# Fitting a nanobody to an acylphosphatase

How do you grip a protein surface that mixes oily side chains with polar groups? The site here, on an acylphosphatase from Schleiferiaceae, spans strands and loops where phenylalanines sit among amides and other polar residues. Burying nonpolar surface is favorable, but burying a polar group without a partner has a cost, and a binder must balance the two.

The target sequence: MFKCIKAKVYGKVQGVYFRQYTLLKARELNLVGYVRNEPDGTVLTYAQGFDDQLQEFIKFLHEGSPASHVERVEWEYVPLHFFQNFQVIR

The starting nanobody: QVQLQESGGGVVGPGGSLRLACAFSGRISDIILTAWFRQTPGEERDFVAAITSGDGETSYGDFVEGRFTITRDNAKNTVNLQMNFLKPEDTADYYCAARVRLRNGGLRAYWGQGTQVTVSS

The predicted pose of the binder on its target:
Amino acid sequence: MFKCIKAKVYGKVQGVYFRQYTLLKARELNLVGYVRNEPDGTVLTYAQGFDDQLQEFIKFLHEGSPASHVERVEWEYVPLHFFQNFQVIR
Amino acid sequence: QVQLQESGGGVVGPGGSLRLACAFSGRISDIILTAWFRQTPGEERDFVAAITSGDGETSYGDFVEGRFTITRDNAKNTVNLQMNFLKPEDTADYYCAARVRLRNGGLRAYWGQGTQVTVSS
Repeated sequence: MFKCIKAKVYGKVQGVYFRQYTLLKARELNLVGYVRNEPDGTVLTYAQGFDDQLQEFIKFLHEGSPASHVERVEWEYVPLHFFQNFQVIR
Repeated sequence: QVQLQESGGGVVGPGGSLRLACAFSGRISDIILTAWFRQTPGEERDFVAAITSGDGETSYGDFVEGRFTITRDNAKNTVNLQMNFLKPEDTADYYCAARVRLRNGGLRAYWGQGTQVTVSS
């Protein structure tokens, strides 16, 4: 099934290449959406694709980048949106 | 591989209705999701509505709030946007877009050319 998720990633997740690794993983999984650093120190991502790929993406979010330390991932299914590709947003 | 053509735009008074259609041609069996967007000059495109090709799940932008309905007609290969209770702020170019699954497993977007909706007092 084709779904969309919103996820907020807590921990040591900024300044550790988290967004760049997220982009690579999203491309591997054929997902569209975006990833962004938030002013509160979290990483926000929207990802859309087939649900089995989204579940693998969520597993990645819990793992993070090599330099990161992920404390918690809050995620939910959200209404479908139309994204051109997967982007890192500054 | 997929072509989209919008139709149904025009000029209506406040409170009026219009029905937009997005007609598909080409390899339409690979379409996963169809969406409508709108754009006013100088602004980014706003999400209006989407419908999946599989189970027909729908989603709407916040500003729609029950006024618009997206539907799919598989027999005519169209996706339609019924717009009711139109307001001047609904004035925009309306675009349809299709998310298509490629043979290599990737996803690609195709866009139509747009149709103008004008709501005037």

Residues are numbered sequentially along each chain, without an antibody numbering scheme. Every structure and binding outcome here comes from a prediction model, and none was measured in the lab. Each mutant changes the nanobody and is compared with the best design so far. At first that is the starting sequence, which the model cannot place reliably on the target.

## Mutant 1

Is L33->F + A97->I + R99->D + G106->T predicted to be a better binder, a worse one or equivalent?

Result: A worse binder. CDR1 gains an aromatic ring, while CDR3 gains branched side chains and a reversed charge. Neither version has a dependable placement, so contacts cannot explain the drop.

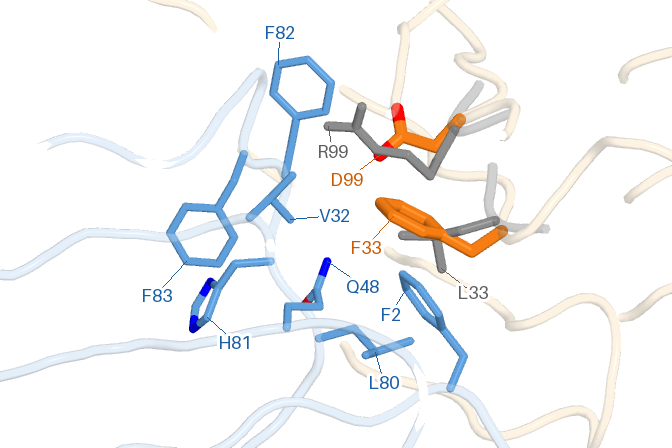
L33->F and R99->D with target F2, L80 and F82; in the close-ups, old side chains are gray, new ones orange and target residues blue. The close-ups each come from a single predicted structure, whose polar contacts are dashed; the text goes by what most predictions agree on, which may be fewer bonds.

## Mutant 2

With I32->A + D55->F + R99->V + G105->Y, would you expect stronger or weaker binding?

Result: Weaker, in the model. The mutant trims CDR1, adds rings to CDR2 and CDR3, and removes charges. This extra aromatic surface does not yield a settled complex.

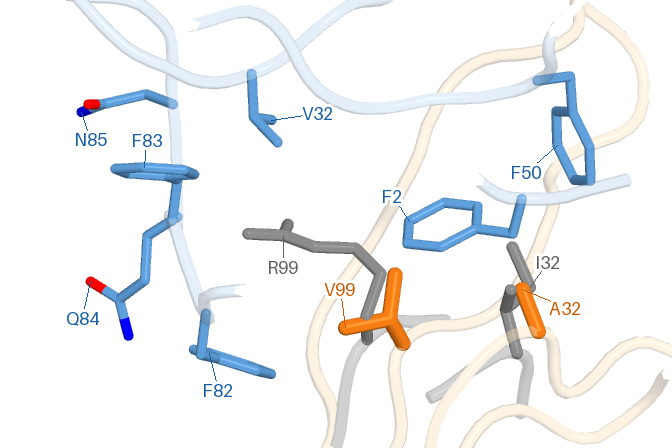
R99->V and I32->A with target F2, F50 and F82.

## Mutant 3

What is the predicted effect of A98->P + R99->L on binding?

Result: Decline. Proline restricts the backbone near the base of CDR3, and leucine replaces a charged side chain with an oily one. The binding mode remains uncertain, leaving the cause open.

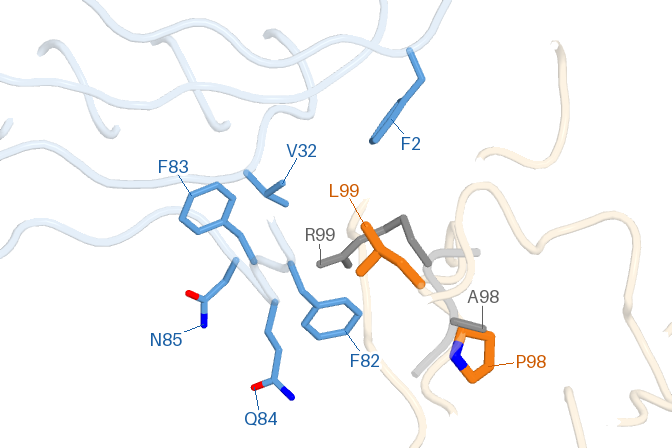
R99->L and A98->P with target F2, F82 and F83.

## Mutant 4

Does A97->I strengthen the nanobody's modelled hold on the target?

Result: No, predicted binding gets weaker. Added bulk at the start of CDR3 is unhelpful by itself, though there are no trustworthy contacts to say why.

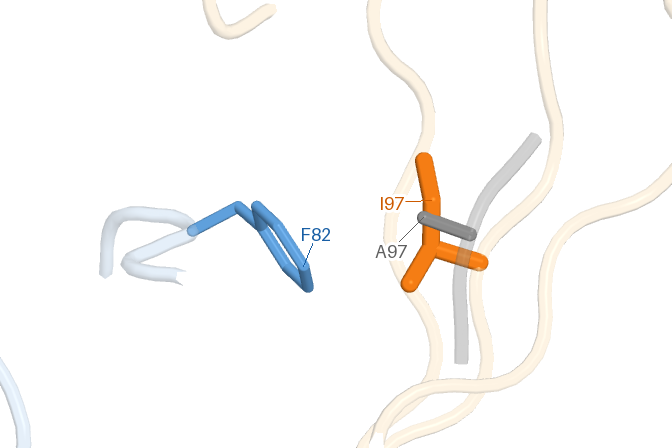
A97->I with target F82.

## Mutant 5

Does I32->V + L33->G + S59->M + G106->N make the predicted association less stable?

Result: Yes, it becomes less stable. CDR1 loses hydrophobic bulk, CDR2 trades a hydroxyl for a thioether, and CDR3 gains an amide. The model still finds no convincing fit, so the starting sequence stays.

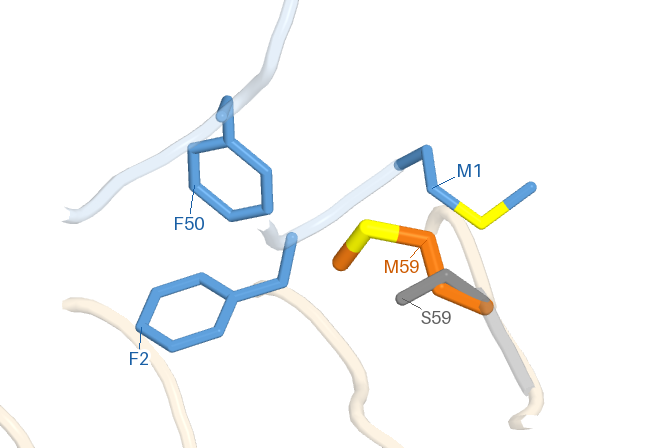
S59->M with target M1, F2 and F50, with the old binder laid onto the new pose.

## Mutant 6

Would you expect R99->Q + A109->S to help the nanobody engage the target?

Result: Yes, it should help greatly. A well-defined complex appears. In CDR3, Q99 and S109 both rest against target F82, and Q99 hydrogen-bonds to the backbone of target F83.

Glutamine plausibly suits this spot because its methylenes can lie along a ring while its neutral amide pairs with backbone. The substitutions arrive together, however, so neither earns sole credit. Both carry forward in the new best design so far.

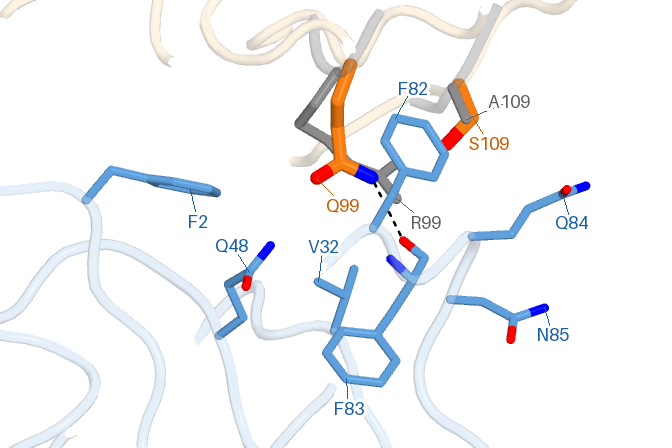
R99->Q and A109->S with target F82, F83 and Q84.

## Mutant 7

How does E57->R + L107->I fare in the prediction: better, worse or equivalent?

Result: Worse. In CDR2, E57 lies against target L80, whereas R57 gives up that contact and hydrogen-bonds to the backbone of target F2. In CDR3, I107 touches target F2 and V32 just as leucine does. The new bond may not repay the lost packing, though isoleucine's different shape could also matter.

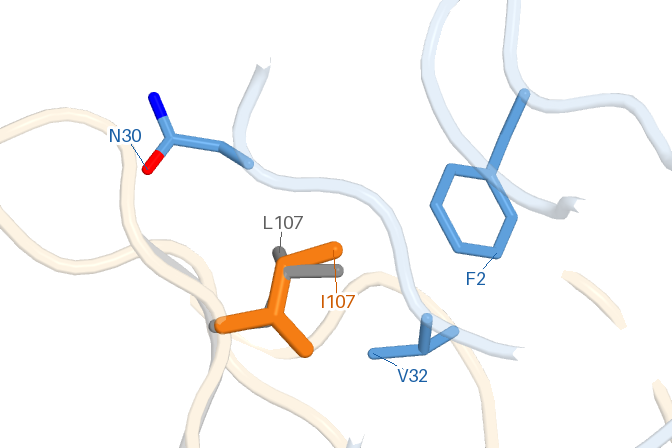
L107->I with target F2, N30 and V32.

## Mutant 8

Would you call I32->R a stronger or a weaker predicted binder?

Result: Much weaker. The nanobody's I32, in CDR1, nestles against target F2 and F50, and with arginine the model can no longer place the binder reliably. This lone substitution suggests that the spot suits a compact hydrocarbon far better than a long, charged side chain.

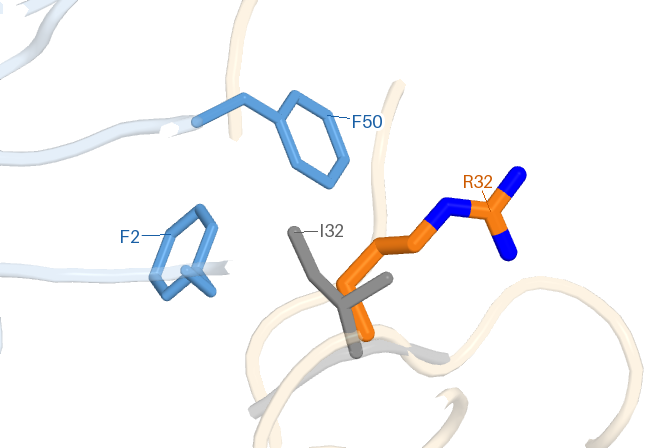
I32->R with target F2 and F50.

## Mutant 9

What verdict describes the modelled effect of L33->I + A98->I + R101->N + S109->N?

Result: Decline, and a steep one. Beforehand, CDR1's L33 contacts target F2 and F82. In CDR3, A98 grazes target F82, S109 sits against it, and R101 leans on target F50. Afterward no dependable complex remains. Crowding around the F82 ring is one possible cause, and shortening R101 is another.

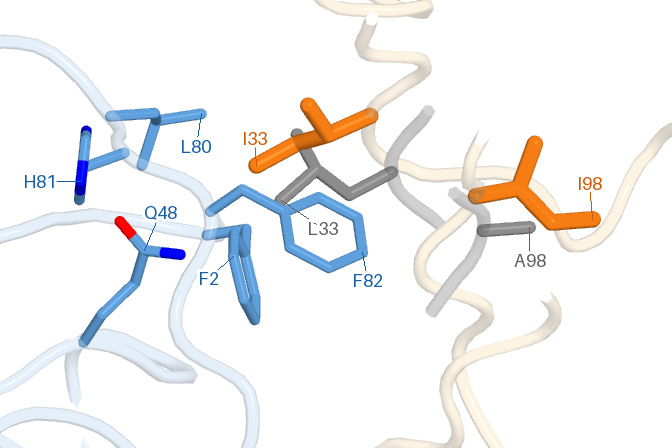
L33->I and A98->I with target F2, L80 and F82.

## Mutant 10

Is T52->L expected to tighten the nanobody's grip?

Result: Yes, it strengthens predicted binding. In CDR2, T52 only brushes target L80, while leucine settles against both L80 and F2 of the target. The longer, fully nonpolar side chain probably fills the space between them better. The nanobody's L33 loses its own contact with target F2, but the balance is favorable, and L52 joins the best design so far.

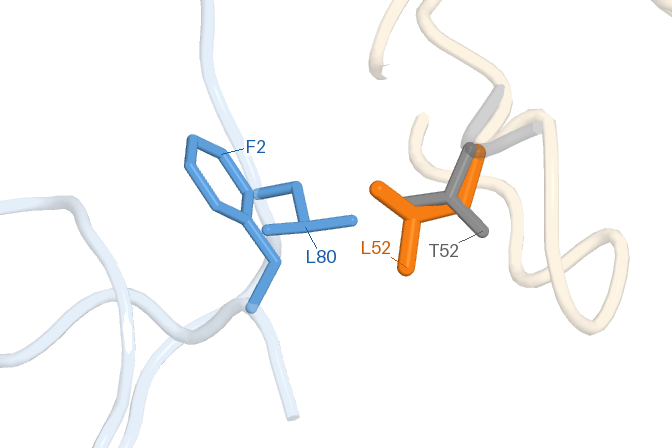
T52->L with target F2 and L80.

## Mutant 11

Does S59->R + G106->A destabilize the modelled complex?

Result: Yes, by a lot. CDR2's S59 touches target P79 and L80 and hydrogen-bonds to the L80 backbone. Arginine keeps that bond and the P79 contact but exchanges packing against L80 for target H81. CDR3 position 106 skims target N30 either way.

In the framework, F47 loses target H81, and W111 loses both its contact with target F82 and its hydrogen bond to target Q84. The larger residue at 59 may shift how the whole target loop sits.

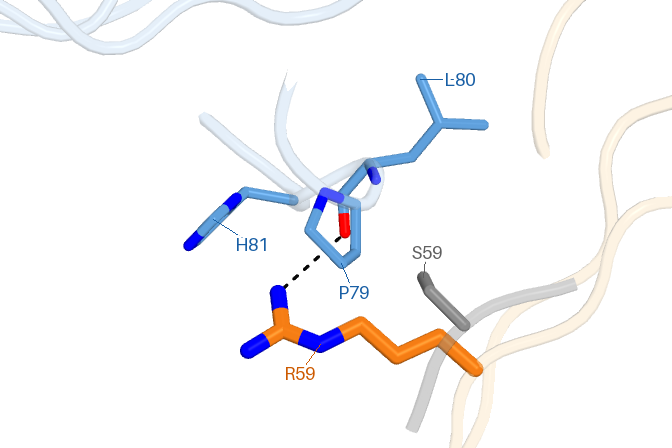
S59->R with target P79, L80 and H81.

## Mutant 12

Should S59->I + G106->S help the binder engage?

Result: No, it is predicted to hinder engagement severely. The model loses its clear placement of the nanobody. Isoleucine puts a branched hydrocarbon where serine fits against target P79 and L80, a plausible problem, although the new serine near target N30 cannot be cleared.

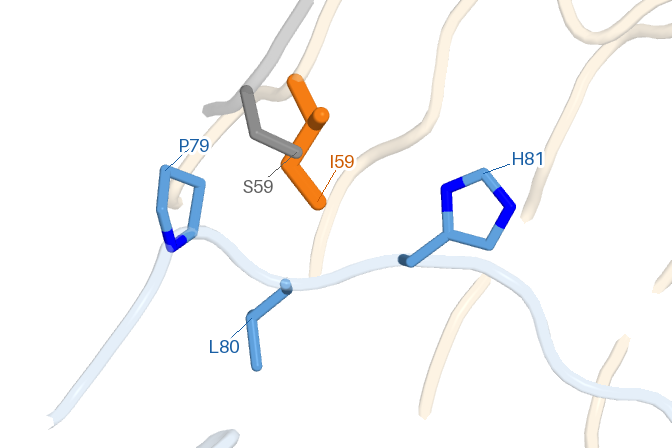
S59->I with target P79, L80 and H81.

## Mutant 13

Evaluate S59->P + G106->K: is modelled binding better, worse or equivalent?

Result: Far worse. P59 still touches target L80 but loses the backbone hydrogen bond and the contact with target P79. Proline has neither a hydroxyl nor a backbone NH to donate, which may explain the missing bond. K106 only grazes target N30, as glycine does, and the nanobody's L33 comes away from target F82.

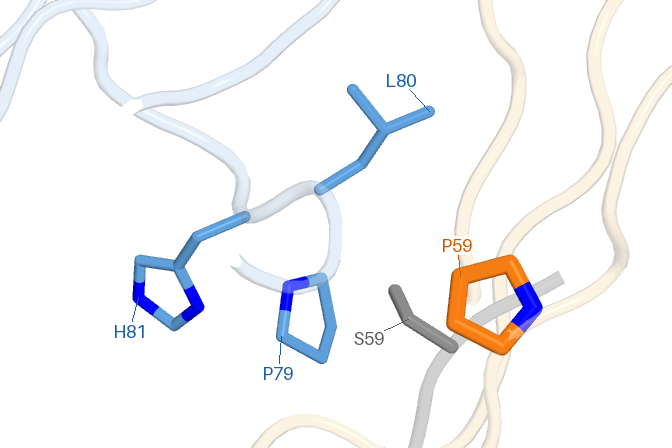
S59->P with target P79, L80 and H81.

## Mutant 14

If I28->T + S53->W + R103->P + G106->A were made, would you expect a stronger or weaker binder?

Result: Stronger, according to the model. Positions 28, 53 and 103, in CDR1, CDR2 and CDR3 respectively, make no lasting target contact before or after, and 106 still just skims target N30. The nanobody's L33 does regain target F2.

Direct contacts explain little here, though proline and alanine might steady CDR3. All four substitutions enter the best design so far. Since A106 is tolerated here, S59->R becomes the likelier cause of mutant 11's decline.

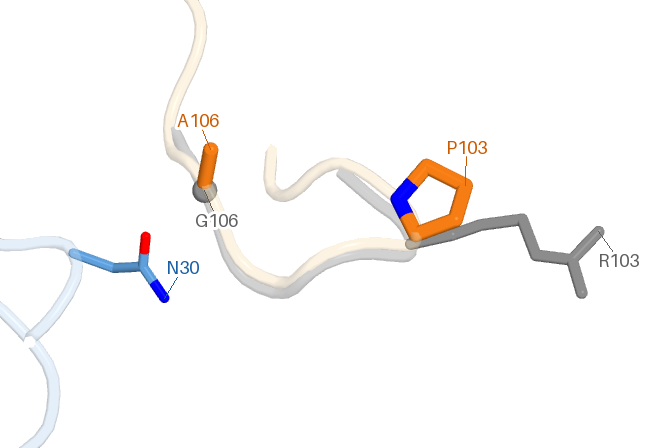
G106->A and R103->P with target N30.

## Mutant 15

What does L33->M + S59->F + A98->Y + G105->H do to predicted binding?

Result: Decline, a large one. The binding mode becomes uncertain. Methionine replaces the leucine bridging target F2 and F82, and rings replace small residues beside target L80 (S59), F82 (A98) and N30 (G105). Overcrowding is a reasonable guess, but no single substitution can be blamed.

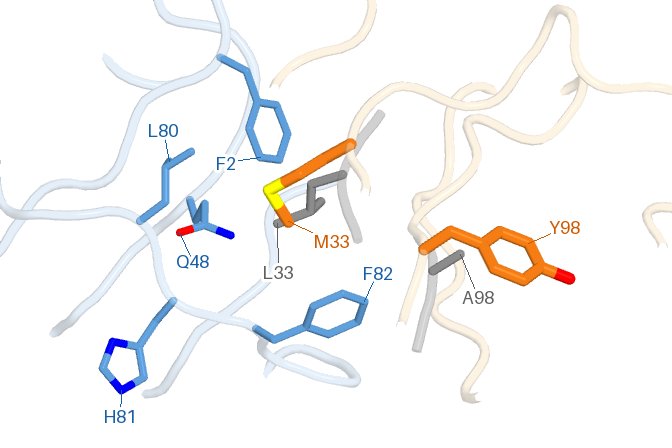
L33->M and A98->Y with target F2, L80 and F82.

## Mutant 16

Does A35->K + R101->G give the nanobody a firmer hold in the model?

Result: No, predicted binding gets much weaker. CDR1's A35 sits against target F82, R101 lies against target F50, and the mutant has no reliable placement. Lysine brings length and charge to a spot that a methyl group serves, while glycine removes the side chain covering F50. Either could be responsible.

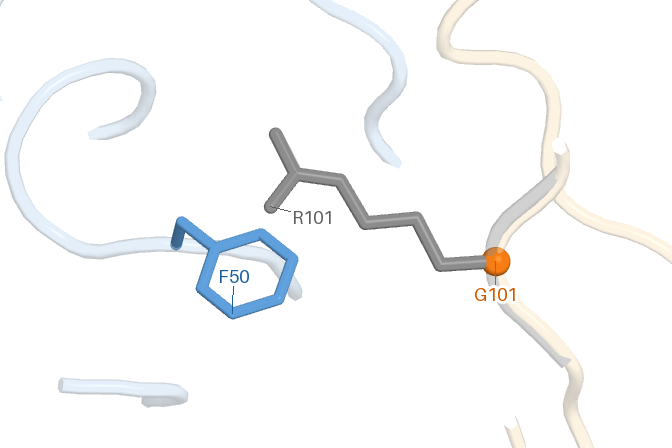
R101->G with target F50, with the mutant laid onto the earlier design's pose.

## Mutant 17

Does S59->P alone make the predicted association less stable?

Result: Yes, far less stable. Serine contacts target P79 and L80 and bonds to the L80 backbone, while with proline the model cannot settle on a complex. This isolates position 59 and suggests that proline could account for mutant 13's decline too.

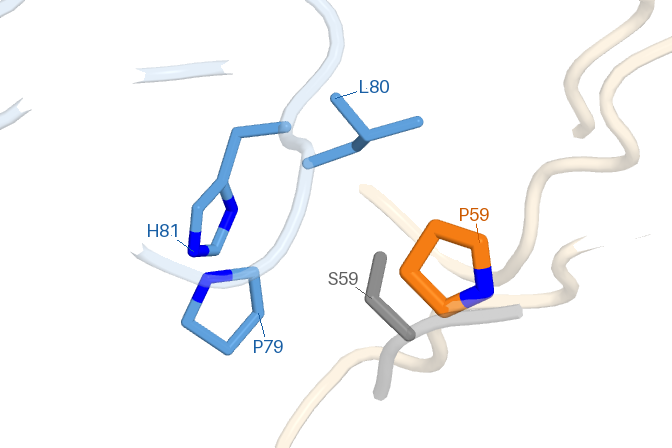
S59->P with target P79, L80 and H81.

## What this target wants

The best design overall is mutant 14, combining I28->T + T52->L + S53->W + R99->Q + R103->P + G106->A + A109->S. Its interface is modelled with confidence, and its predicted binding is far better than the start's.

The final sequence: QVQLQESGGGVVGPGGSLRLACAFSGRTSDIILTAWFRQTPGEERDFVAAILWGDGETSYGDFVEGRFTITRDNAKNTVNLQMNFLKPEDTADYYCAAQVRLPNGALRSYWGQGTQVTVSS

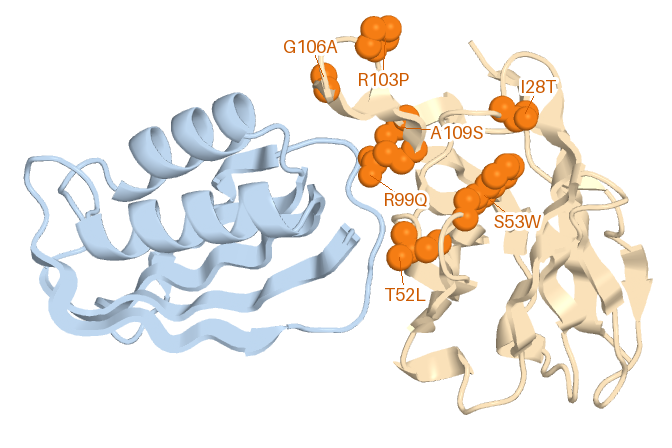
The whole final complex, with the target pale blue, the binder pale orange and side chains that differ from the start as orange spheres.

The predictions favor a close fit around target F82. The nanobody surrounds that ring with small side chains (A35, A97, S109), larger hydrophobic ones (L33, F37, W111) and Q99. Mutants that enlarge the small residues fare worse, although most carry other changes too.

Around target F2, the model favors aliphatic side chains at binder positions 32, 33, 52 and 107. The clearest evidence comes from single substitutions: leucine beats threonine at 52, and isoleucine far outperforms arginine at 32. The binder's I32 and R101 also cover target F50, while its E57 meets target L80 and its F47 meets target H81.

The favored polar contacts come from neutral residues: binder S59 bonds to the target's L80 backbone, Q99 to its F83 backbone, and W111 to its Q84. Position 59 appears to need something small that can hydrogen-bond, since every mutant replacing serine loses ground, even one that keeps the bond.

The predictions therefore argue against arginine at 32, proline or bulk at 59, and crowding near target F82. They favor adding hydrophobic surface where there is room for it, as at 52, while keeping the hydrogen bonds to the target's loop intact.